# Side-chain swaps in a nanobody against a DinB-like protein

We start with a 123-residue nanobody that sets all three CDR loops against the helices and loops of its target, a DinB-like domain-containing protein from Actinomycetota.

Target: MSEQLDLFDRHTNEFLDALALIPDIKRKISIGGEWSAAFIVHHTADVEVQFAARYLLLLGAENPPLIFFDENLYPDRLDYAGRTLSKSLAAIVGIRTMMSETLGKLQSADWDRTMTHGDGKTATLSRLVEKADGHIVSHTEQLRSLAALL

Starting nanobody: QVQLQESGGGLVQAGGSLRVSCAASGRPFFVNAMAWFRQAPGKEREFLAAMTDSGNEKYGDSVRGRFTISRDYAKNSVDLQLDGLRPEDTAVYYCAALKRPKLSPDPDDYDYWGQGTQVTVSS

Predicted complex (target, then binder):
């Protein structure tokens, strides 16, 4: 698990580095109907909030239910267009650094703790962390691709 | 322009297993959901499974419990594990992708499609 957490921390920094390729003035630009950098940051922040809540629920209960969230509804309902980019970015960094420390203190057996997935399957803490980490890696590459077009 | 390439199809005996894979290239980072459909001759496309970029999953009723979708975020690829295969699972299996993170069973919602891979289940 320490190698996974080393990658977890590196992936947070790579996301920040990818965003830094895009000057502030260009972060609301959308090309070809694709998400802007600001949109990507807001989306990533809200997904990080949701995954952190899953980790805490899983660690504080016995096989709790995984609460479904529909991230497709957030841009309009949470007003991504008017949302402050720097606050979403601060949330990403704060949540991931706090969770990196929290997860780093866990015993081996804690990583096998489970919660019940939305369709009845179980998910381990290890799997949930892998999913959240894969998610930010994907959006890091999305930011890099956008930067190359701007 | 996202390009989707399916692989892993073939001939398998009834009761057997097969893994189909969908590799995305071009600008795969602009898609936020991926799905599998299938189409047998003379039938409409049938939804099998979908997964969003956050890992939310949905399955079609006919394949629930037998098929499992998984995603490799680093490779931006999606696999479908096909277990307990029957002759009626014989079809062309298609990968699809959507810019929005939506779990849709409607093929008309998808922006990008692969060319398909044939799965044939013999009795």
């Amino acid at each position: 698990m320490s190698e996974q957490l080393d990658l977890f921390d590196r992936h947070t920094n790579e996301f920040l580095d990818a965003l830094a390729l895009i000057p502030d003035i260009k972060r609301k630009i959308s090309i070809g109907g694709e998400w802007s950098a600001a949109f990507i940051v807001h989306h990533t922040a809200d997904v990080e909030v949701q995954f952190a809540a899953r980790y805490l629920l899983l660690l504080g209960a016995e096989n709790p239910p995984l609460i479904f969230f529909d991230e497709n509804l957030y841009p309009d309902r949470l007003d991504y267009a008017g949302r402050t980019l720097s606050k979403s970015l601060a949330a990403i960094v704060g949540i991931r650094t706090m969770m990196s420390e929290t997860l780093g203190k866990l015993q081996s057996a804690d990583w096998d703790r489970t919660m019940t997935h939305g369709d009845g399957k179980t998910a381990t803490l290890s799997r949930l962390v892998e999913k959240a980490d894969g998610h930010i890696v994907s959006h890091t590459e999305q930011l890099r691709s956008l930067a190359a077009l701007l | 322009q996202v390009q989707l390439q399916e692989s892993g199809g073939g001939l398998v005996q009834a009761g057997g297993s097969l893994r189909v894979s969908c590799a995305a290239s071009g600008r795969p980072f602009f898609v936020n959901a991926m799905a599998w459909f299938r189409q047998a001759p003379g039938k409409e496309r049938e939804f099998l499974a979908a997964m969003t970029d956050s890992g939310n999953e949905k399955y079609g009723d006919s394949v629930r419990g037998r098929f499992t979708i998984s995603r490799d975020y680093a490779k931006n690829s999606v696999d479908l594990q096909l277990d307990g295969l029957r002759p009626e699972d014989t079809a062309v299996y298609y990968c699809a992708a959507l810019k929005r993170p939506k779990l849709s069973p409607d093929p008309d919602d998808y922006d990008y499609w692969g060319q398909g891979t044939q799965v044939t289940v013999s009795s």

CDR2 lies against the target's histidines, Glu71 and Lys131, while CDR1 and CDR3 meet around the target's Glu34 and Trp35. Numbering is sequential along each chain, not an antibody scheme. All structures and binding effects here are computed, not measured. Each variant is compared with the parent sequence, the best design so far.

## Thr52 to Val, Leu103 to Val

The nanobody's Thr52 hydrogen-bonds to the target's Glu71, and its Leu103 grazes the target's Phe68. The swaps are predicted to be damaging. No reliable pose emerges. Valine keeps threonine's shape without the hydroxyl, so the missing bond may matter.

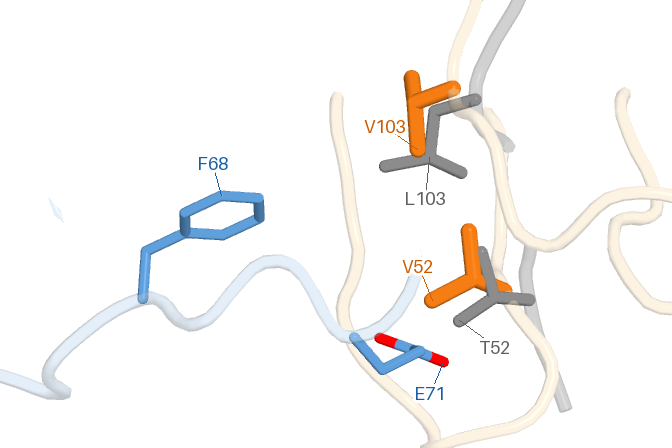
Thr52 to Val and Leu103 to Val near target Phe68 and Glu71, with old side chains gray, new ones orange and target residues blue. Here and below, any dashes link polar atoms that lie close in one sampled model; only those that persist from model to model count as bonds in the text.

## Pro28 to Thr, Arg100 to Gly

Pro28 in CDR1 has no steady partner, and Arg100 in CDR3 brushes the target's Asn72. Predicted affinity is lower. Thr28 skims the target's Ser145, Gly100 makes no lasting contact, and the nanobody's Pro101 loses target Trp35. Both swaps may loosen their loops.

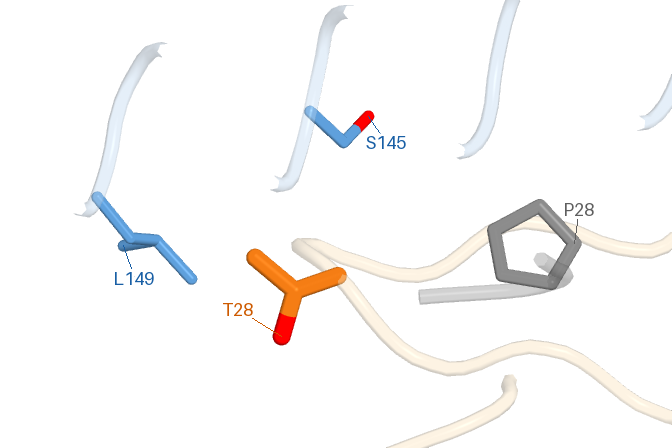
Pro28 to Thr near target Ser145 and Leu149, with the old binder laid onto the new pose.

## Phe29 to Met, Pro101 to Leu

In CDR1, Phe29 lightly touches target Glu141, Gln142 and Ser145. In CDR3, Pro101 nestles against target Trp35, Glu71 and Asn72. This pair is expected to hurt badly, and the model cannot place the variant with confidence. Proline's ring may supply both fit and stiffness.

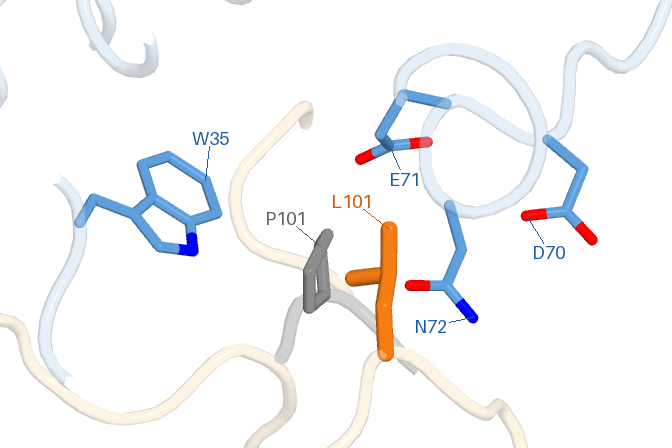
Pro101 to Leu beside target Trp35, Asp70, Glu71 and Asn72.

## Arg27 to Asn, Tyr59 to Gln

CDR1's Arg27 has no regular contact, while CDR2's Tyr59 hydrogen-bonds to the target's Lys121. Predicted affinity is far lower, with no dependable pose. Glutamine can also hydrogen-bond, so the contacts leave the size of this drop unexplained.

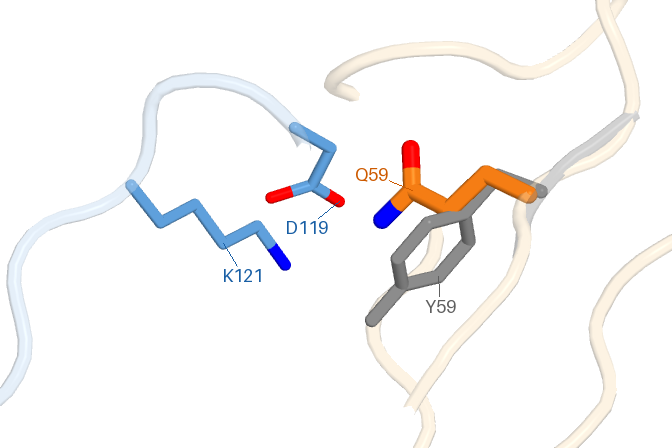
Tyr59 to Gln near target Asp119 and Lys121, with the variant laid onto the earlier pose.

## Ala33 to Thr, Gly55 to Asp

Ala33 in CDR1 makes no steady contact; Gly55 in CDR2 bonds through its backbone to the target's Lys131. The swaps are predicted to diminish binding sharply. The placement becomes uncertain, perhaps because this close approach leaves little room for a side chain.

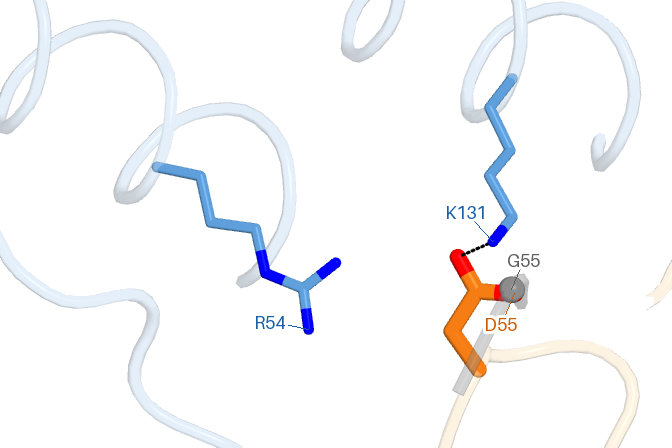
Gly55 to Asp near target Arg54 and Lys131.

## Phe30 to Trp, Pro101 to Glu

The nanobody's Phe30 rests on target Glu34 and Gln142, and its Pro101 on the Trp35 patch. The combination is predicted to be highly damaging. No clear pose results. Tryptophan adds bulk, and glutamate could be repelled by the target's Glu71.

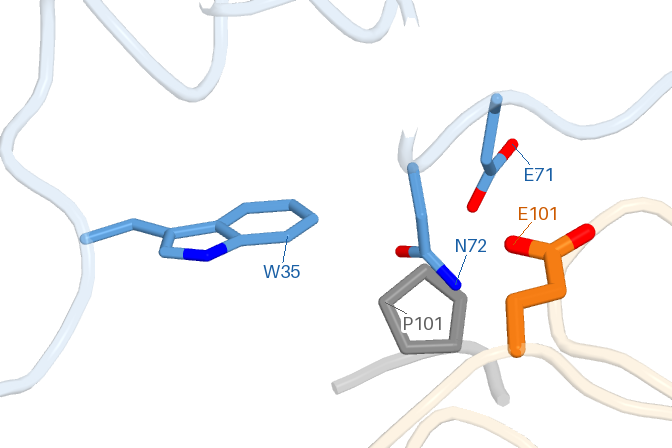
Pro101 to Glu beside target Trp35, Glu71 and Asn72.

## Thr52 to Ile, Asn56 to Gly

Both CDR2 residues hydrogen-bond to target Glu71; Asn56 also bonds to the target's Phe69 backbone and leans on its Phe68. The swaps are expected to hurt. Ile52 only grazes Glu71, and Gly56 holds nothing steadily. Losing these polar links is the likely cost.

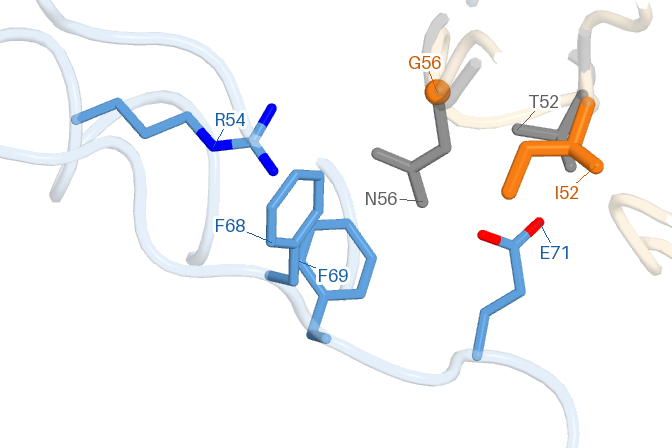
Asn56 to Gly and Thr52 to Ile near target Arg54, Phe68, Phe69 and Glu71.

## Gly55 to Asp, Arg100 to Met

We return to the nanobody's Gly55, bonded to target Lys131, and Arg100, at the edge of target Asn72. Predicted affinity is much lower, and the pose is unresolved. Asp55 now accompanies two large drops with different partners, which casts suspicion on it.

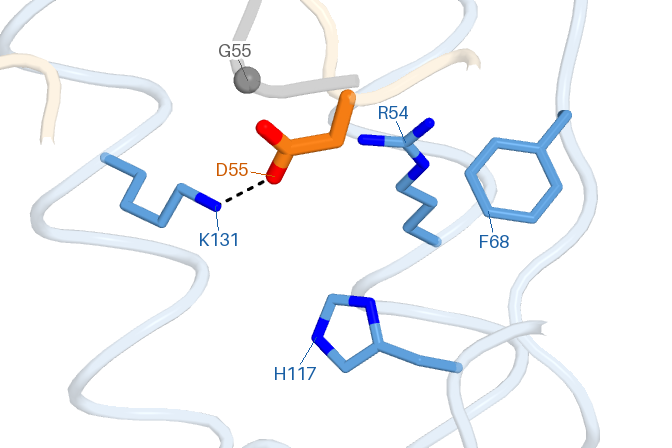
Gly55 to Asp among target Arg54, Phe68, His117 and Lys131.

## Asp53 to Gly, Tyr59 to Asp

CDR2's Asp53 hydrogen-bonds to target His43, His135 and His139, but sits near the like-charged Glu71. Tyr59, in the same loop, bonds to target Lys121. These swaps are predicted to be advantageous, and the variant becomes the parent sequence.

Gly53 just brushes His135, against which the nanobody's Ser54 now settles. Asp59 forms a salt bridge with Lys121, despite the target's nearby Asp119. Relieved repulsion, the new charge pair or both may outweigh the lost histidine bonds.

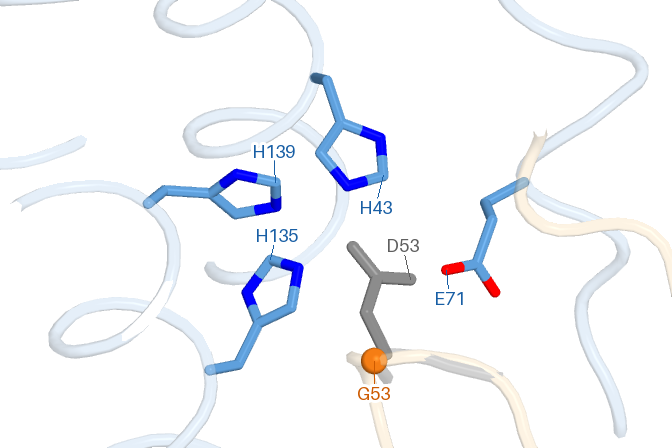
Asp53 to Gly among target His43, Glu71, His135 and His139.

## Phe30 to Thr, Pro101 to Leu

The nanobody's Phe30 now lies on target Ser138, Glu141 and Gln142, while its Pro101 stays by target Trp35. The pair is predicted to diminish binding greatly. No trustworthy pose appears. Replacing the proline is again suspect, though threonine also offers less packing surface.

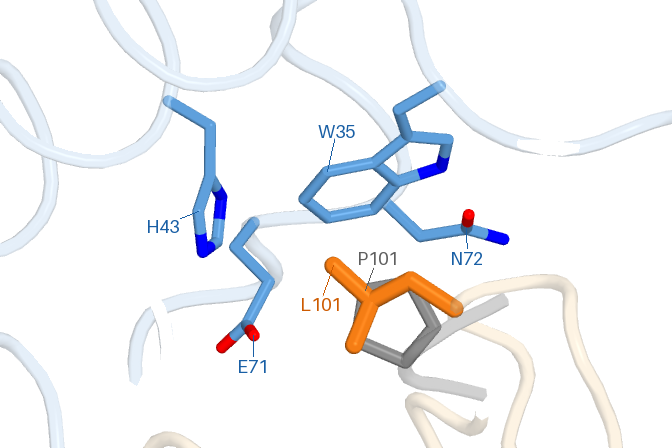
Pro101 to Leu near target Trp35, His43, Glu71 and Asn72.

## Thr52 to Glu, Pro101 to Tyr

The nanobody's Thr52 now only skims target Glu71, which its Pro101 also contacts. We expect these swaps to hurt severely. The model finds no convincing placement. Glutamate may repel Glu71, and tyrosine may overfill proline's niche.

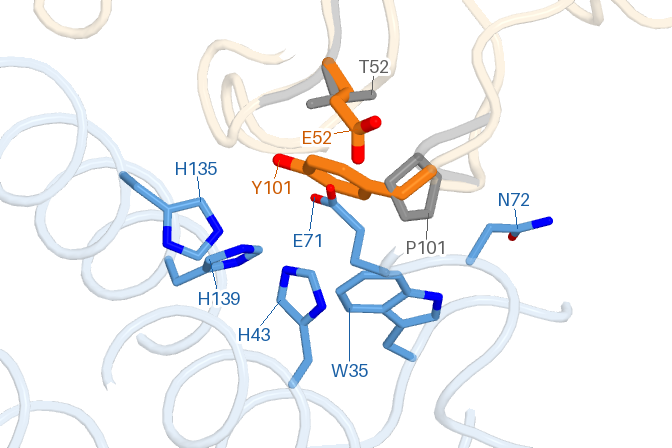
Pro101 to Tyr and Thr52 to Glu near target Trp35, Glu71 and Asn72, with the variant laid onto the earlier pose.

## Phe29 to Glu, Phe30 to Leu

In CDR1, Phe29 now rests on target Glu34, and Phe30 on target Ser138, Glu141 and Gln142. The swaps are predicted to boost binding strongly, so both enter the parent sequence.

The positions roughly trade partners. Glu29 lies along target Glu141, Gln142 and Ser145, hydrogen-bonding to the serine, while Leu30 covers Glu34. The nanobody's Arg27 takes over from its Lys99 in a salt bridge to Glu34, and its Asn56 gains a bond to target Arg54. The rearranged loop probably suits this polar surface better than two aromatic rings do, though neither swap is tested alone.

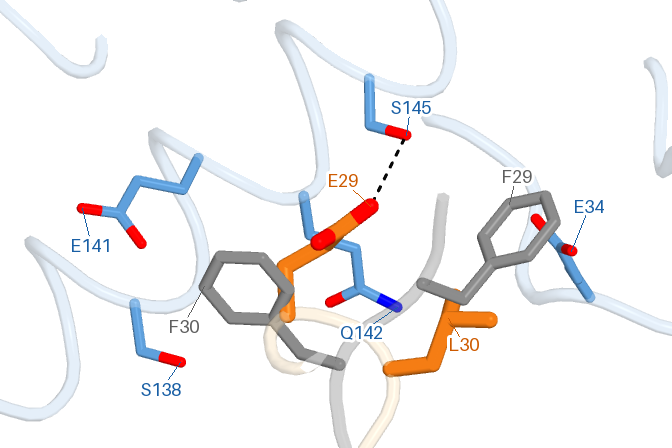
Phe29 to Glu and Phe30 to Leu near target Glu34, Glu141, Gln142 and Ser145, with the old binder laid onto the new pose.

## Gly53 to Asp, Pro101 to Phe

The nanobody's Gly53 grazes target His135, and its Pro101 still fits against target Trp35, Glu71 and Asn72. Predicted affinity is far lower, with no settled pose. Aspartate may revive the repulsion, but it permits a pose in the starting design, making the lost proline the stronger suspect.

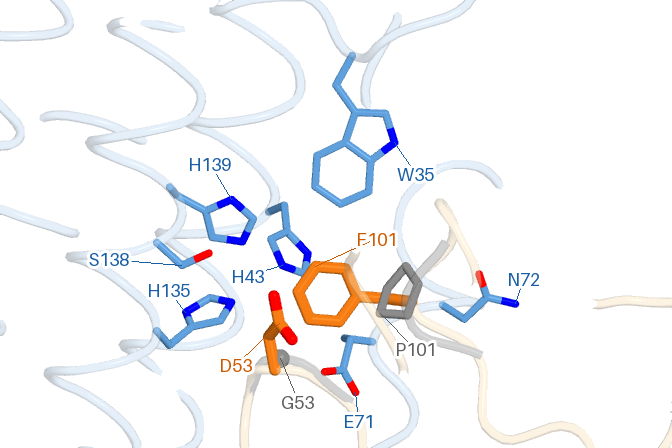
Pro101 to Phe and Gly53 to Asp near target Trp35, Glu71 and His135, with the variant laid onto the earlier pose.

## Arg27 to Gly, Ser54 to Tyr

CDR1's Arg27 pairs with target Glu34 and hydrogen-bonds to Ser145. CDR2's Ser54 bonds to target Glu71 and sits against His135. The swaps are predicted to be very damaging, leaving the pose in doubt. Glycine cannot make the salt bridge, and tyrosine may crowd serine's site.

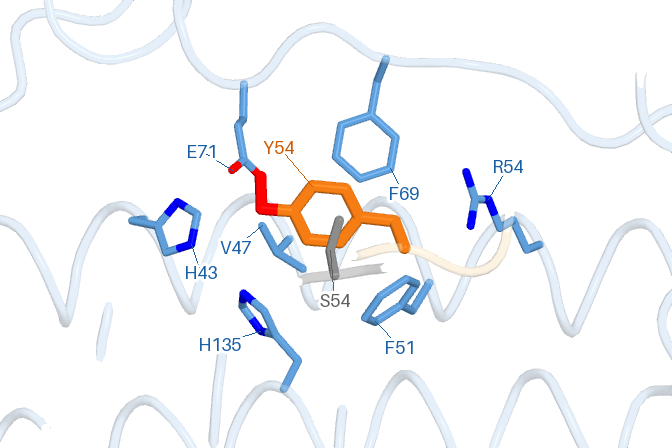
Ser54 to Tyr among target His43, Val47, Phe69, Glu71 and His135.

## Gly53 to Tyr, Gly55 to Gln

These CDR2 glycines lie by target His135 and Lys131, respectively. Replacing them is expected to hurt greatly. Tyr53 only brushes target His135 and Ser138. Gln55 leans on Lys131 without the backbone bond, and the nanobody's Glu57 loses its salt bridge to that lysine. Added bulk probably displaces the loop.

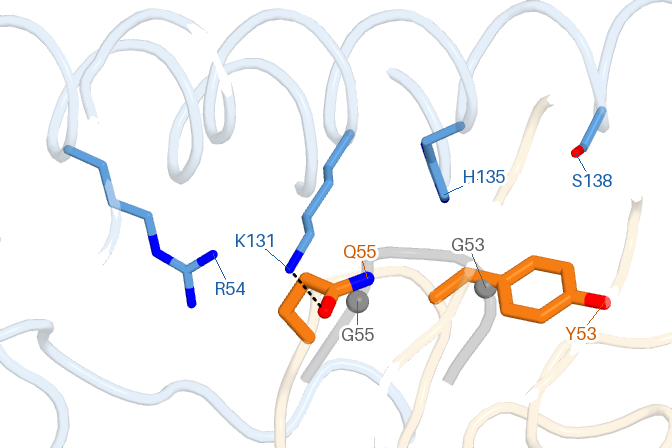
Gly55 to Gln and Gly53 to Tyr near target Arg54, Lys131, His135 and Ser138.

## What this target wants

The best design carries Phe29 to Glu, Phe30 to Leu, Asp53 to Gly and Tyr59 to Asp. Its predicted affinity is far higher than the starting design's, and its interface is confidently modelled.

Final nanobody: QVQLQESGGGLVQAGGSLRVSCAASGRPELVNAMAWFRQAPGKEREFLAAMTGSGNEKDGDSVRGRFTISRDYAKNSVDLQLDGLRPEDTAVYYCAALKRPKLSPDPDDYDYWGQGTQVTVSS

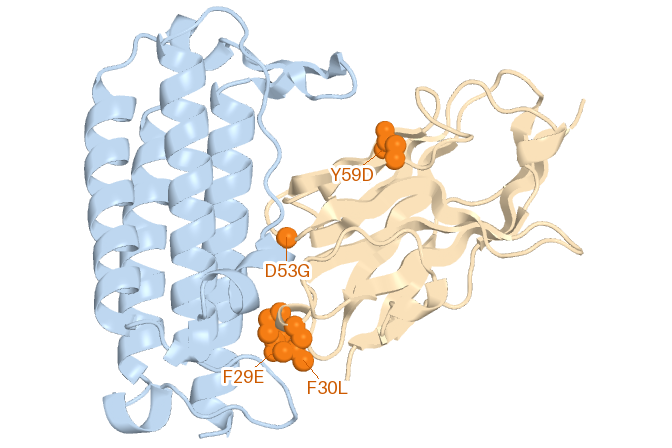
The final complex, with the target pale blue, the binder pale orange and changed side chains as orange spheres.

Because the swaps come in pairs, each position's preference is an inference. In CDR1, the predictions favor positive Arg27 and aliphatic Leu30 at the target's Glu34, with Glu29 bonding to the target's Ser145.

In CDR2, they favor a compact, polar loop: glycines at 53 and 55, with Ser54 and Asn56 bonding to the target's Glu71. Acidic side chains at 57 and 59 meet the target's Lys131 and Lys121. In CDR3, they favor Pro101 against the target's Trp35, Glu71 and Asn72.

The predictions argue against replacing the nanobody's Pro101 or Thr52, crowding its positions 53 to 55, or bringing negative charge close to the target's Glu71.